# Side-chain edits in a nanobody against a DUF2635 domain-containing protein

The nanobody covered a patch of the target where a helical stretch lay beside strand and loop residues, mixing hydrophobic side chains with charged ones. The target was a DUF2635 domain-containing protein from Sphingomonadaceae. All structures and outcomes were computed rather than measured, so every statement about binding is a prediction from a modelled interface.

Target sequence: MSKTRPAYIVRNFKDAGTEQRFSKGEVKPIAVGQFDDWKLAGLVREPNADELKAARLENSAEAKPA

Starting nanobody: QVQLVESGGGLVRTGGSLRLSCAASGSGSSIYIMKWYRQAPGLQREWIATIISSGYRFYASSVEGRFTGSRENEETVYLYLNNLEPEDTAVYYCEVIISINGRSYWGQGTQVTVSS

Here is the predicted structure of the unmutated complex.
Amino acid sequence: MSKTRPAYIVRNFKDAGTEQRFSKGEVKPIAVGQFDDWKLAGLVREPNADELKAARLENSAEAKPA
Amino acid sequence: QVQLVESGGGLVRTGGSLRLSCAASGSGSSIYIMKWYRQAPGLQREWIATIISSGYRFYASSVEGRFTGSRENEETVYLYLNNLEPEDTAVYYCEVIISINGRSYWGQGTQVTVSS
Repeated sequence: MSKTRPAYIVRNFKDAGTEQRFSKGEVKPIAVGQFDDWKLAGLVREPNADELKAARLENSAEAKPA
Repeated sequence: QVQLVESGGGLVRTGGSLRLSCAASGSGSSIYIMKWYRQAPGLQREWIATIISSGYRFYASSVEGRFTGSRENEETVYLYLNNLEPEDTAVYYCEVIISINGRSYWGQGTQVTVSS
């Protein structure tokens, strides 16, 4: 079971192994074991607080409506 | 003390193919990440591909589907350039990041010229 963490996509690219495309500006979950590699490759970075908040579906602010 | 040599460039017609290679040499030159870039006259350098030692391969939108990276071993990576167009004319560079120290090293570049 692979754990993930949010990553901010810094440029448009395609992952050849999965055929998945990434667009600059998205925040996407990626496997924690891949994050450092992708960051060093210049493809992702940590999202800032605003980016992370938006990406988390505002879960802490909008935890399931009553 | 890592040295990089790009090779495989040349003159090719539109629709043609080339294989570029990027080879690292020097003690302790285990490549962690290899990136390909190109720079056409008068333009900024453009990232085009990354190959990670774990086997991941990533491509810029401008080249995906036409260019394919292939890892030969820990010190050598190929870039296959297919369906070349005149707009692919550029000097192609490799940059490597070495696993031991995280430092990047650049080669001198290899010229690709695509004629119509």

Residues are numbered sequentially along each chain, not by an antibody scheme. In the starting model, the nanobody's Tyr32, Ile33 and Lys35 (CDR1), Ile52 and Tyr56 (CDR2) and Ile97 (CDR3) met the target around its helical residues Asp37, Leu40 and Ala41. Arg57, Phe58 and Tyr59 of CDR2 ran along the target's Phe13 to Ala16, supported by framework residues Trp47 and Glu64. Every edit was made in the nanobody, and each mutant was built from and compared with the running best.

## Lys35 to Met

Changing Lys35 to Met in CDR1 made the modelled interaction stronger, and the mutant became the running best. Lysine had hydrogen-bonded to the backbone of the target's Leu40 and packed against Ala41. Methionine kept only the packing, while the nanobody's Tyr56 gained contact with the target's Trp38. An uncharged, flexible chain may suit this site because it avoids the cost of partly burying a charge.

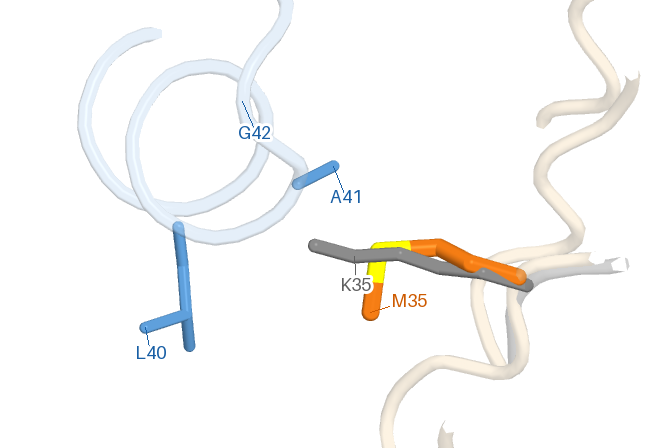
Lys35 to Met beside target Leu40, Ala41 and Gly42, with the old side chain gray, the new one orange and target residues blue. Each close-up shows one of several predicted models, with close polar atoms joined by dashes; the description keeps to bonds found in a majority of the models.

## Phe58 to Leu

The Phe58 to Leu mutant came out ahead in the prediction and was carried forward. Both CDR2 side chains packed against the target's Phe13, Asp15, Trp38 and Leu43, so the smaller leucine may simply have fitted this largely hydrophobic pocket more easily. Nearby, the nanobody's Ser54 gained a hydrogen bond to target Asp37, and Tyr56 lost its bond to target Gln34.

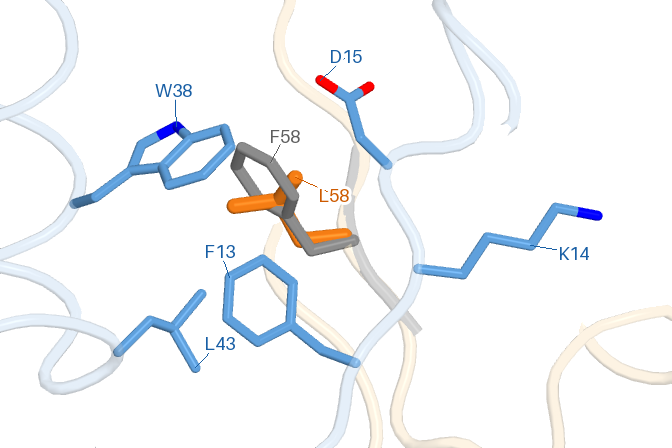
Phe58 to Leu among target Phe13, Lys14, Asp15, Trp38 and Leu43.

## Met34 to Thr, Arg57 to Lys and Gly102 to Leu

Together, Met34 to Thr, Arg57 to Lys and Gly102 to Leu had a positive predicted effect, and all were kept. Position 34 in CDR1 had no steady target contact before or after. Lys57 in CDR2 retained arginine's backbone hydrogen bond to the target's Ala16 but not its packing there. Leu102 in CDR3 grazed target Leu40, which glycine had not reached. The gain could not be assigned to any single edit.

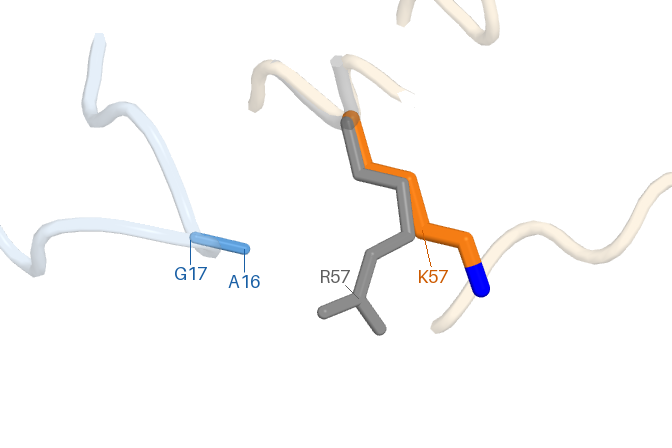
Arg57 to Lys beside target Ala16 and Gly17.

## Ile33 to Thr

With Ile33 changed to Thr, the nanobody was far less likely to bind, by the model. Isoleucine had packed from CDR1 against the target's Leu40 and Ala41, whereas the mutant could not be placed reliably on the target. Threonine is also branched, but it is smaller and polar, and probably covered this nonpolar surface poorly.

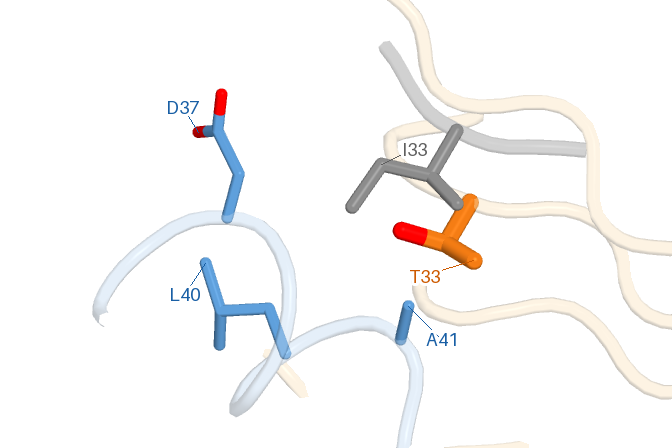
Ile33 to Thr near target Asp37, Leu40 and Ala41.

## Ser54 to Asn

Ser54 to Asn in CDR2 ranked worse and was dropped. The serine hydroxyl had hydrogen-bonded to the target's Asp37, which the longer asparagine only brushed. The nanobody's Tyr32 and Ile33 gained packing on Asp37, and Ile33 left target Ala41, suggesting that the larger side chain nudged the fit along the helix.

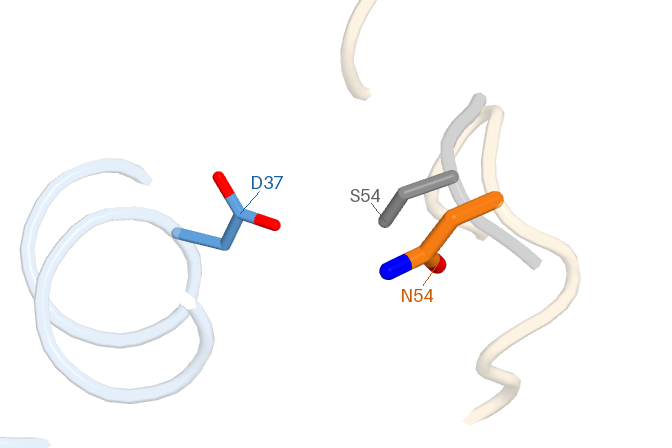
Ser54 to Asn beside target Asp37.

## Tyr32 to Leu

Replacing Tyr32 with Leu made the modelled interaction much weaker. This CDR1 tyrosine had hydrogen-bonded to the target's Asp37 and packed against Leu40, whereas leucine kept only a faint contact with Leu40. The site appeared to suit a side chain offering both a broad nonpolar face and a hydroxyl for the carboxylate.

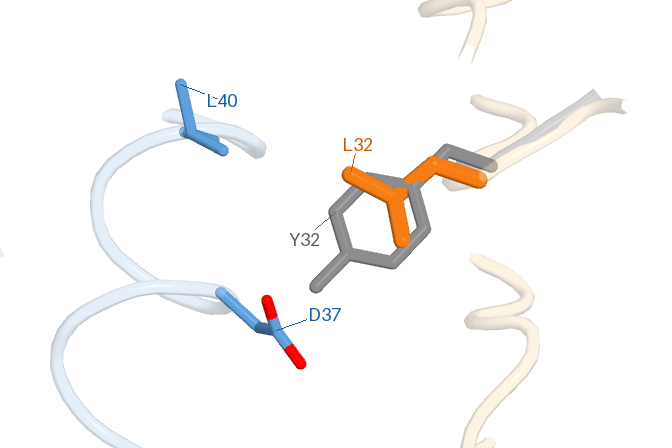
Tyr32 to Leu near target Asp37 and Leu40.

## Leu58 to His

The Leu58 to His mutant fell far behind in the prediction. Leucine had occupied the pocket lined by the target's Phe13, Asp15, Trp38 and Leu43, but histidine yielded no trustworthy arrangement of the complex. Since phenylalanine had been accommodated here, polarity was a likelier cause than the ring itself.

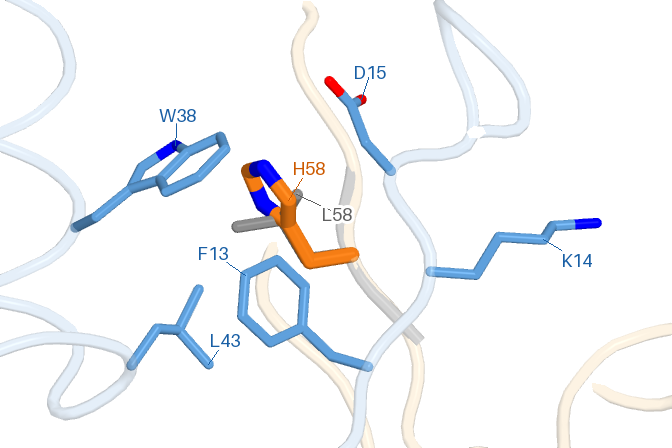
Leu58 to His among target Phe13, Lys14, Asp15, Trp38 and Leu43.

## Ile52 to Leu

Ile52 to Leu, an exchange of isomers in CDR2, had a strongly negative predicted effect. Both side chains packed against the target's Asp37, but their neighbours shifted. The nanobody's Ser54 lost its bond to Asp37, Tyr56 left target Gln34, Ile33 left target Ala41, and Tyr32 and Ile33 gained packing on Asp37. Isoleucine's branching close to the backbone may have helped set the local shape.

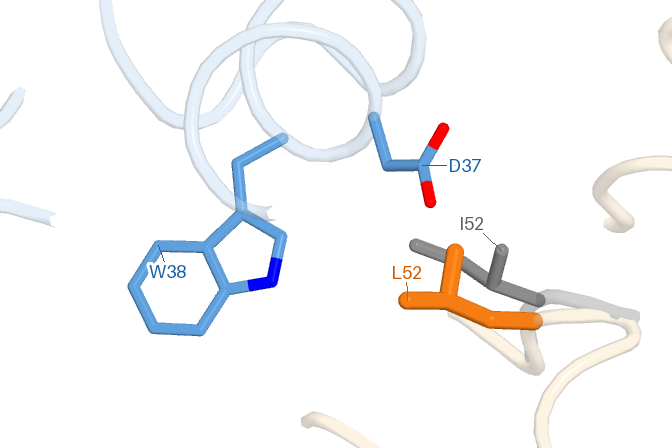
Ile52 to Leu beside target Asp37 and Trp38.

## Ile33 to Phe

Changing Ile33 to Phe ranked far worse. In place of isoleucine's packing on the target's Leu40 and Ala41, the model found no convincing way to dock the mutant. Alongside the threonine result, this suggested that the position needed a particular size and shape as well as hydrophobicity.

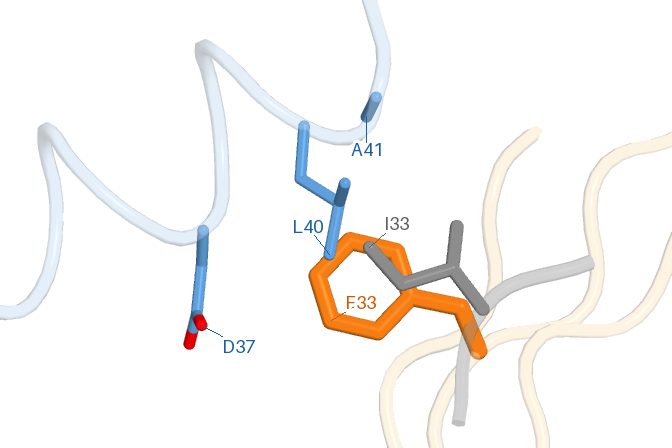
Ile33 to Phe near target Asp37, Leu40 and Ala41.

## Thr50 to Pro, Tyr56 to Phe and Leu58 to Ile

The CDR2 mutant combining Thr50 to Pro, Tyr56 to Phe and Leu58 to Ile was much less likely to bind, by the model. Proline lost threonine's light contact with the target's Ala41 and Leu43. Phe56 stayed on target Trp38 but traded Gln34 for Asp37, and Ile58 kept leucine's partners. The nanobody's Ser54 lost its bond to Asp37, while Tyr32 and Ile33 gained packing there. Proline may have distorted the backbone, but no edit was isolated.

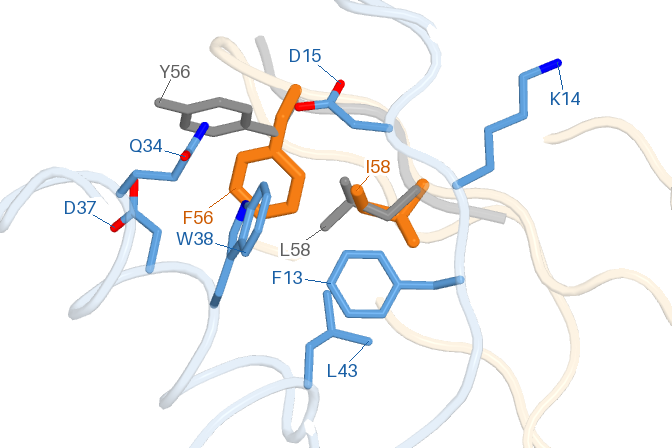
Leu58 to Ile and Tyr56 to Phe with target Phe13, Lys14, Asp15, Gln34, Asp37, Trp38 and Leu43.

## Thr50 to Ser

Thr50 to Ser ranked about the same, so the running best stayed. Threonine had lightly touched the target's Ala41 and Leu43, and serine grazed only Ala41. The missing methyl group apparently contributed little.

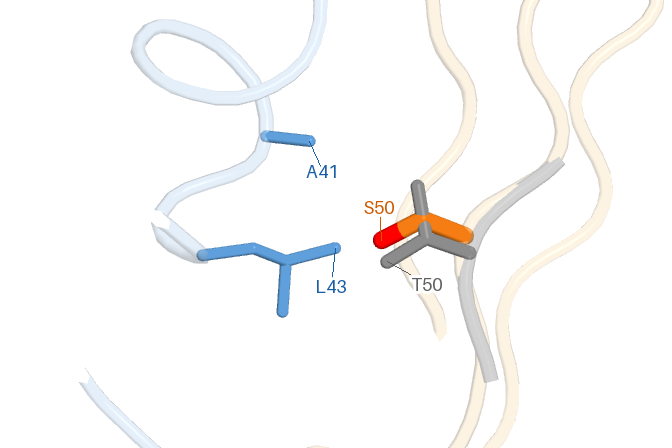
Thr50 to Ser near target Ala41 and Leu43.

## Leu58 to Arg

For Leu58 to Arg, the predicted effect was strongly negative. Leucine's packing against the target's Phe13, Asp15, Trp38 and Leu43 gave way to a complex too uncertain to interpret. Despite the acidic Asp15 nearby, the pocket seemed to disfavor a long, charged side chain, as it had the polar histidine.

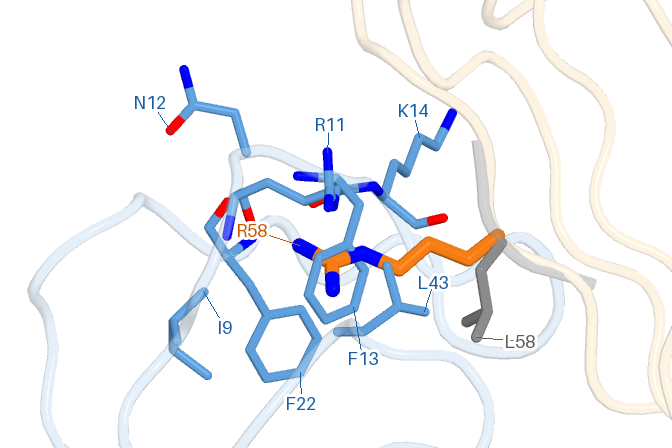
Leu58 to Arg, with the mutant laid onto the earlier design's pose, among target Ile9, Arg11, Asn12, Phe13, Lys14, Phe22 and Leu43.

## Tyr59 to Val

Tyr59 to Val in CDR2 left the modelled interaction essentially unchanged and was not kept. The backbone hydrogen bond to the target's Lys14 persisted, while side-chain packing moved from Ala16 to Lys14. The nanobody's Ser61 gained packing and a backbone bond with target Asn12, and Tyr32 gained packing on target Asp37 as Ser54 lost its bond there. Main-chain pairing probably mattered more here than the aromatic ring.

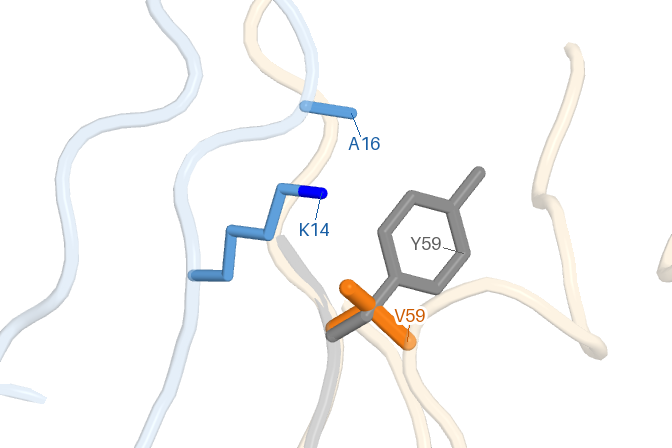
Tyr59 to Val beside target Lys14 and Ala16.

## Tyr56 to Ser

The Tyr56 to Ser mutant was more likely to bind, by the model, and became the running best. Tyrosine had packed against the target's Gln34 and Trp38, whereas serine only skimmed Asp15 and Trp38. The nanobody also lost the Ile33 contact with target Ala41 and the Ser54 bond to target Asp37. These losses did not explain the gain, although removing the ring may have eased crowding.

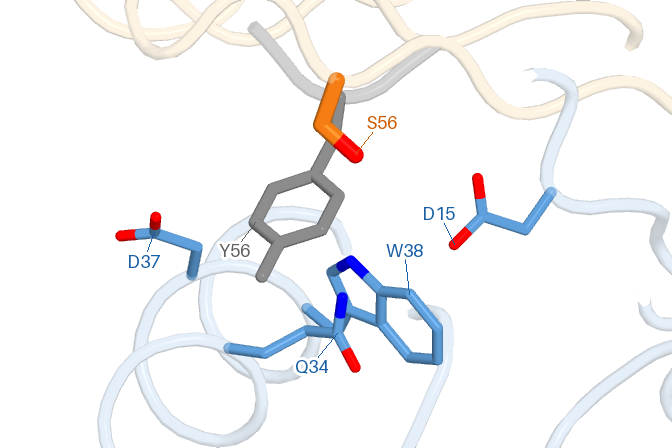
Tyr56 to Ser near target Asp15, Gln34, Asp37 and Trp38.

## Met35 to Val, Tyr59 to Lys and Ile97 to Val

Combining Met35 to Val, Tyr59 to Lys and Ile97 to Val put the mutant far behind in the prediction. Val35 still packed against the target's Ala41, now joined by the nanobody's Thr50. Lys59 kept the backbone bond to target Lys14 but lost the packing on Ala16, and Val97 in CDR3 no longer reached target Leu40. Thinner hydrophobic coverage or a positive charge beside Lys14 could have contributed, but the edits were not separated.

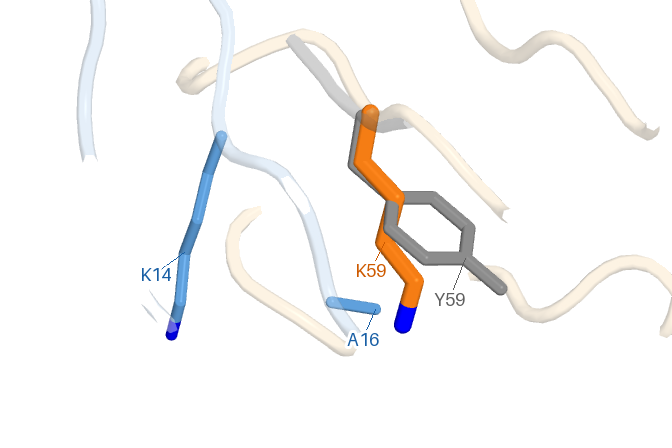
Tyr59 to Lys beside target Lys14 and Ala16.

## Met35 to Trp

Met35 to Trp made the modelled interaction weaker. Tryptophan kept the packing on the target's Ala41 and added a hydrogen bond to its backbone. The nanobody's Ile33 regained Ala41, while Ser54 and Ser56 formed hydrogen bonds to target Asp37 and Trp38, respectively. The added contacts did not account for the decline; the rigid ring may have fitted less comfortably than methionine.

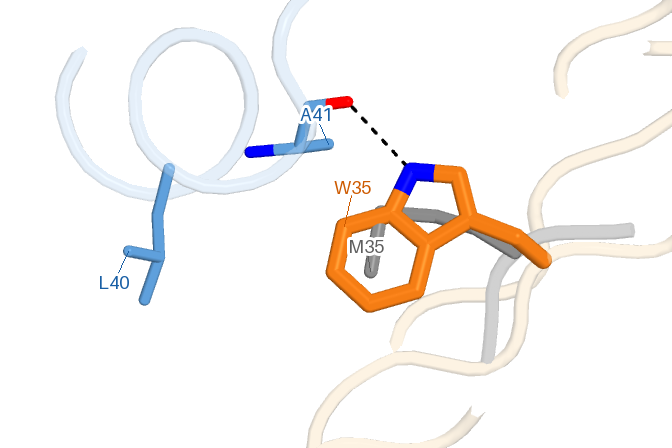
Met35 to Trp beside target Leu40 and Ala41.

## Tyr32 to Val

Tyr32 to Val ranked worse. Tyrosine had hydrogen-bonded to the target's Asp37 and packed against both Asp37 and Leu40, whereas valine made no lasting target contact. As with leucine, a shorter aliphatic side chain apparently could not replace the ring and its hydroxyl.

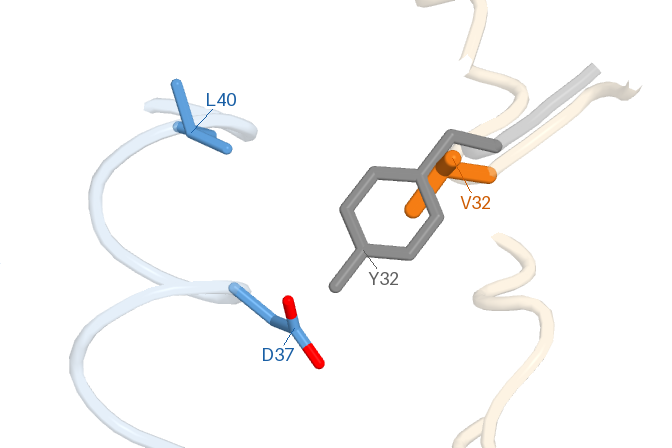
Tyr32 to Val near target Asp37 and Leu40.

## Lys57 to Glu

The charge reversal Lys57 to Glu had a roughly neutral predicted effect and was not carried forward. Both residues made the same backbone hydrogen bond to the target's Ala16, consistent with a position that acted through its main chain.

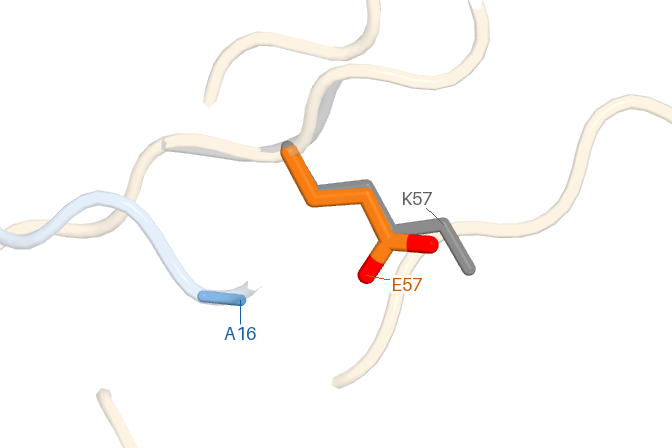
Lys57 to Glu beside target Ala16.

## Ser56 to Arg

Ser56 to Arg came out about level in the prediction, and serine was retained. Where serine had only brushed the target's Asp15 and Trp38, arginine packed against Asp15 and formed a salt bridge with it. The cost of desolvating and ordering the long side chain may have offset that pairing. Bulk alone was evidently not a drawback here.

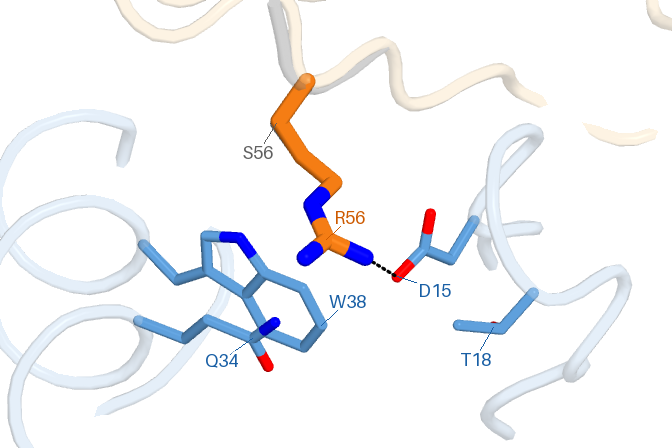
Ser56 to Arg near target Asp15, Thr18, Gln34 and Trp38.

## The final design and the target's preferences

The best design overall was the Tyr56 to Ser mutant, which also carried Met34 to Thr, Lys35 to Met, Arg57 to Lys, Phe58 to Leu and Gly102 to Leu. It ranked far better than the start, and its interface was predicted with confidence.

Final nanobody: QVQLVESGGGLVRTGGSLRLSCAASGSGSSIYITMWYRQAPGLQREWIATIISSGSKLYASSVEGRFTGSRENEETVYLYLNNLEPEDTAVYYCEVIISINLRSYWGQGTQVTVSS

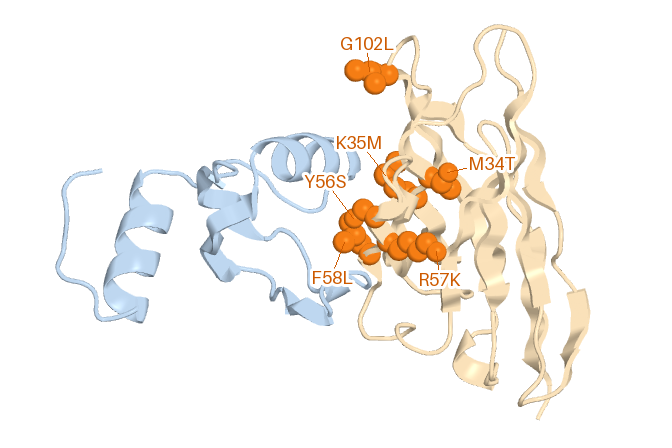
The whole final complex, with the target pale blue, the nanobody pale orange and side chains that differ from the start shown as orange spheres.

Against the target's helix, the predictions favored closely fitted, mostly nonpolar side chains. The nanobody's Tyr32 paired with target Asp37 and covered Leu40, Ile33 packed on both, Ile52 met Asp37, and the flexible, uncharged Met35 lay on Ala41. Ile97 also covered Leu40 but was never edited alone.

In the pocket formed by the target's Phe13, Asp15, Trp38 and Leu43, the predictions favored leucine at nanobody position 58. Beside it, positions 57 and 59 paired with the target's backbone at Ala16 and Lys14 and tolerated quite different side chains. At position 56, serine did better than tyrosine and about as well as arginine. The framework contacts went untested: Trp47 packed on target Arg11, Phe13 and Leu43, and Glu64 formed salt bridges with target Lys14 and Arg21.

The predictions argued against polar or charged residues at nanobody position 58, aliphatic replacements for Tyr32, a polar or aromatic residue at 33, leucine at 52, asparagine at 54 and tryptophan at 35. They favored a good hydrophobic fit over simply adding hydrogen bonds or salt bridges.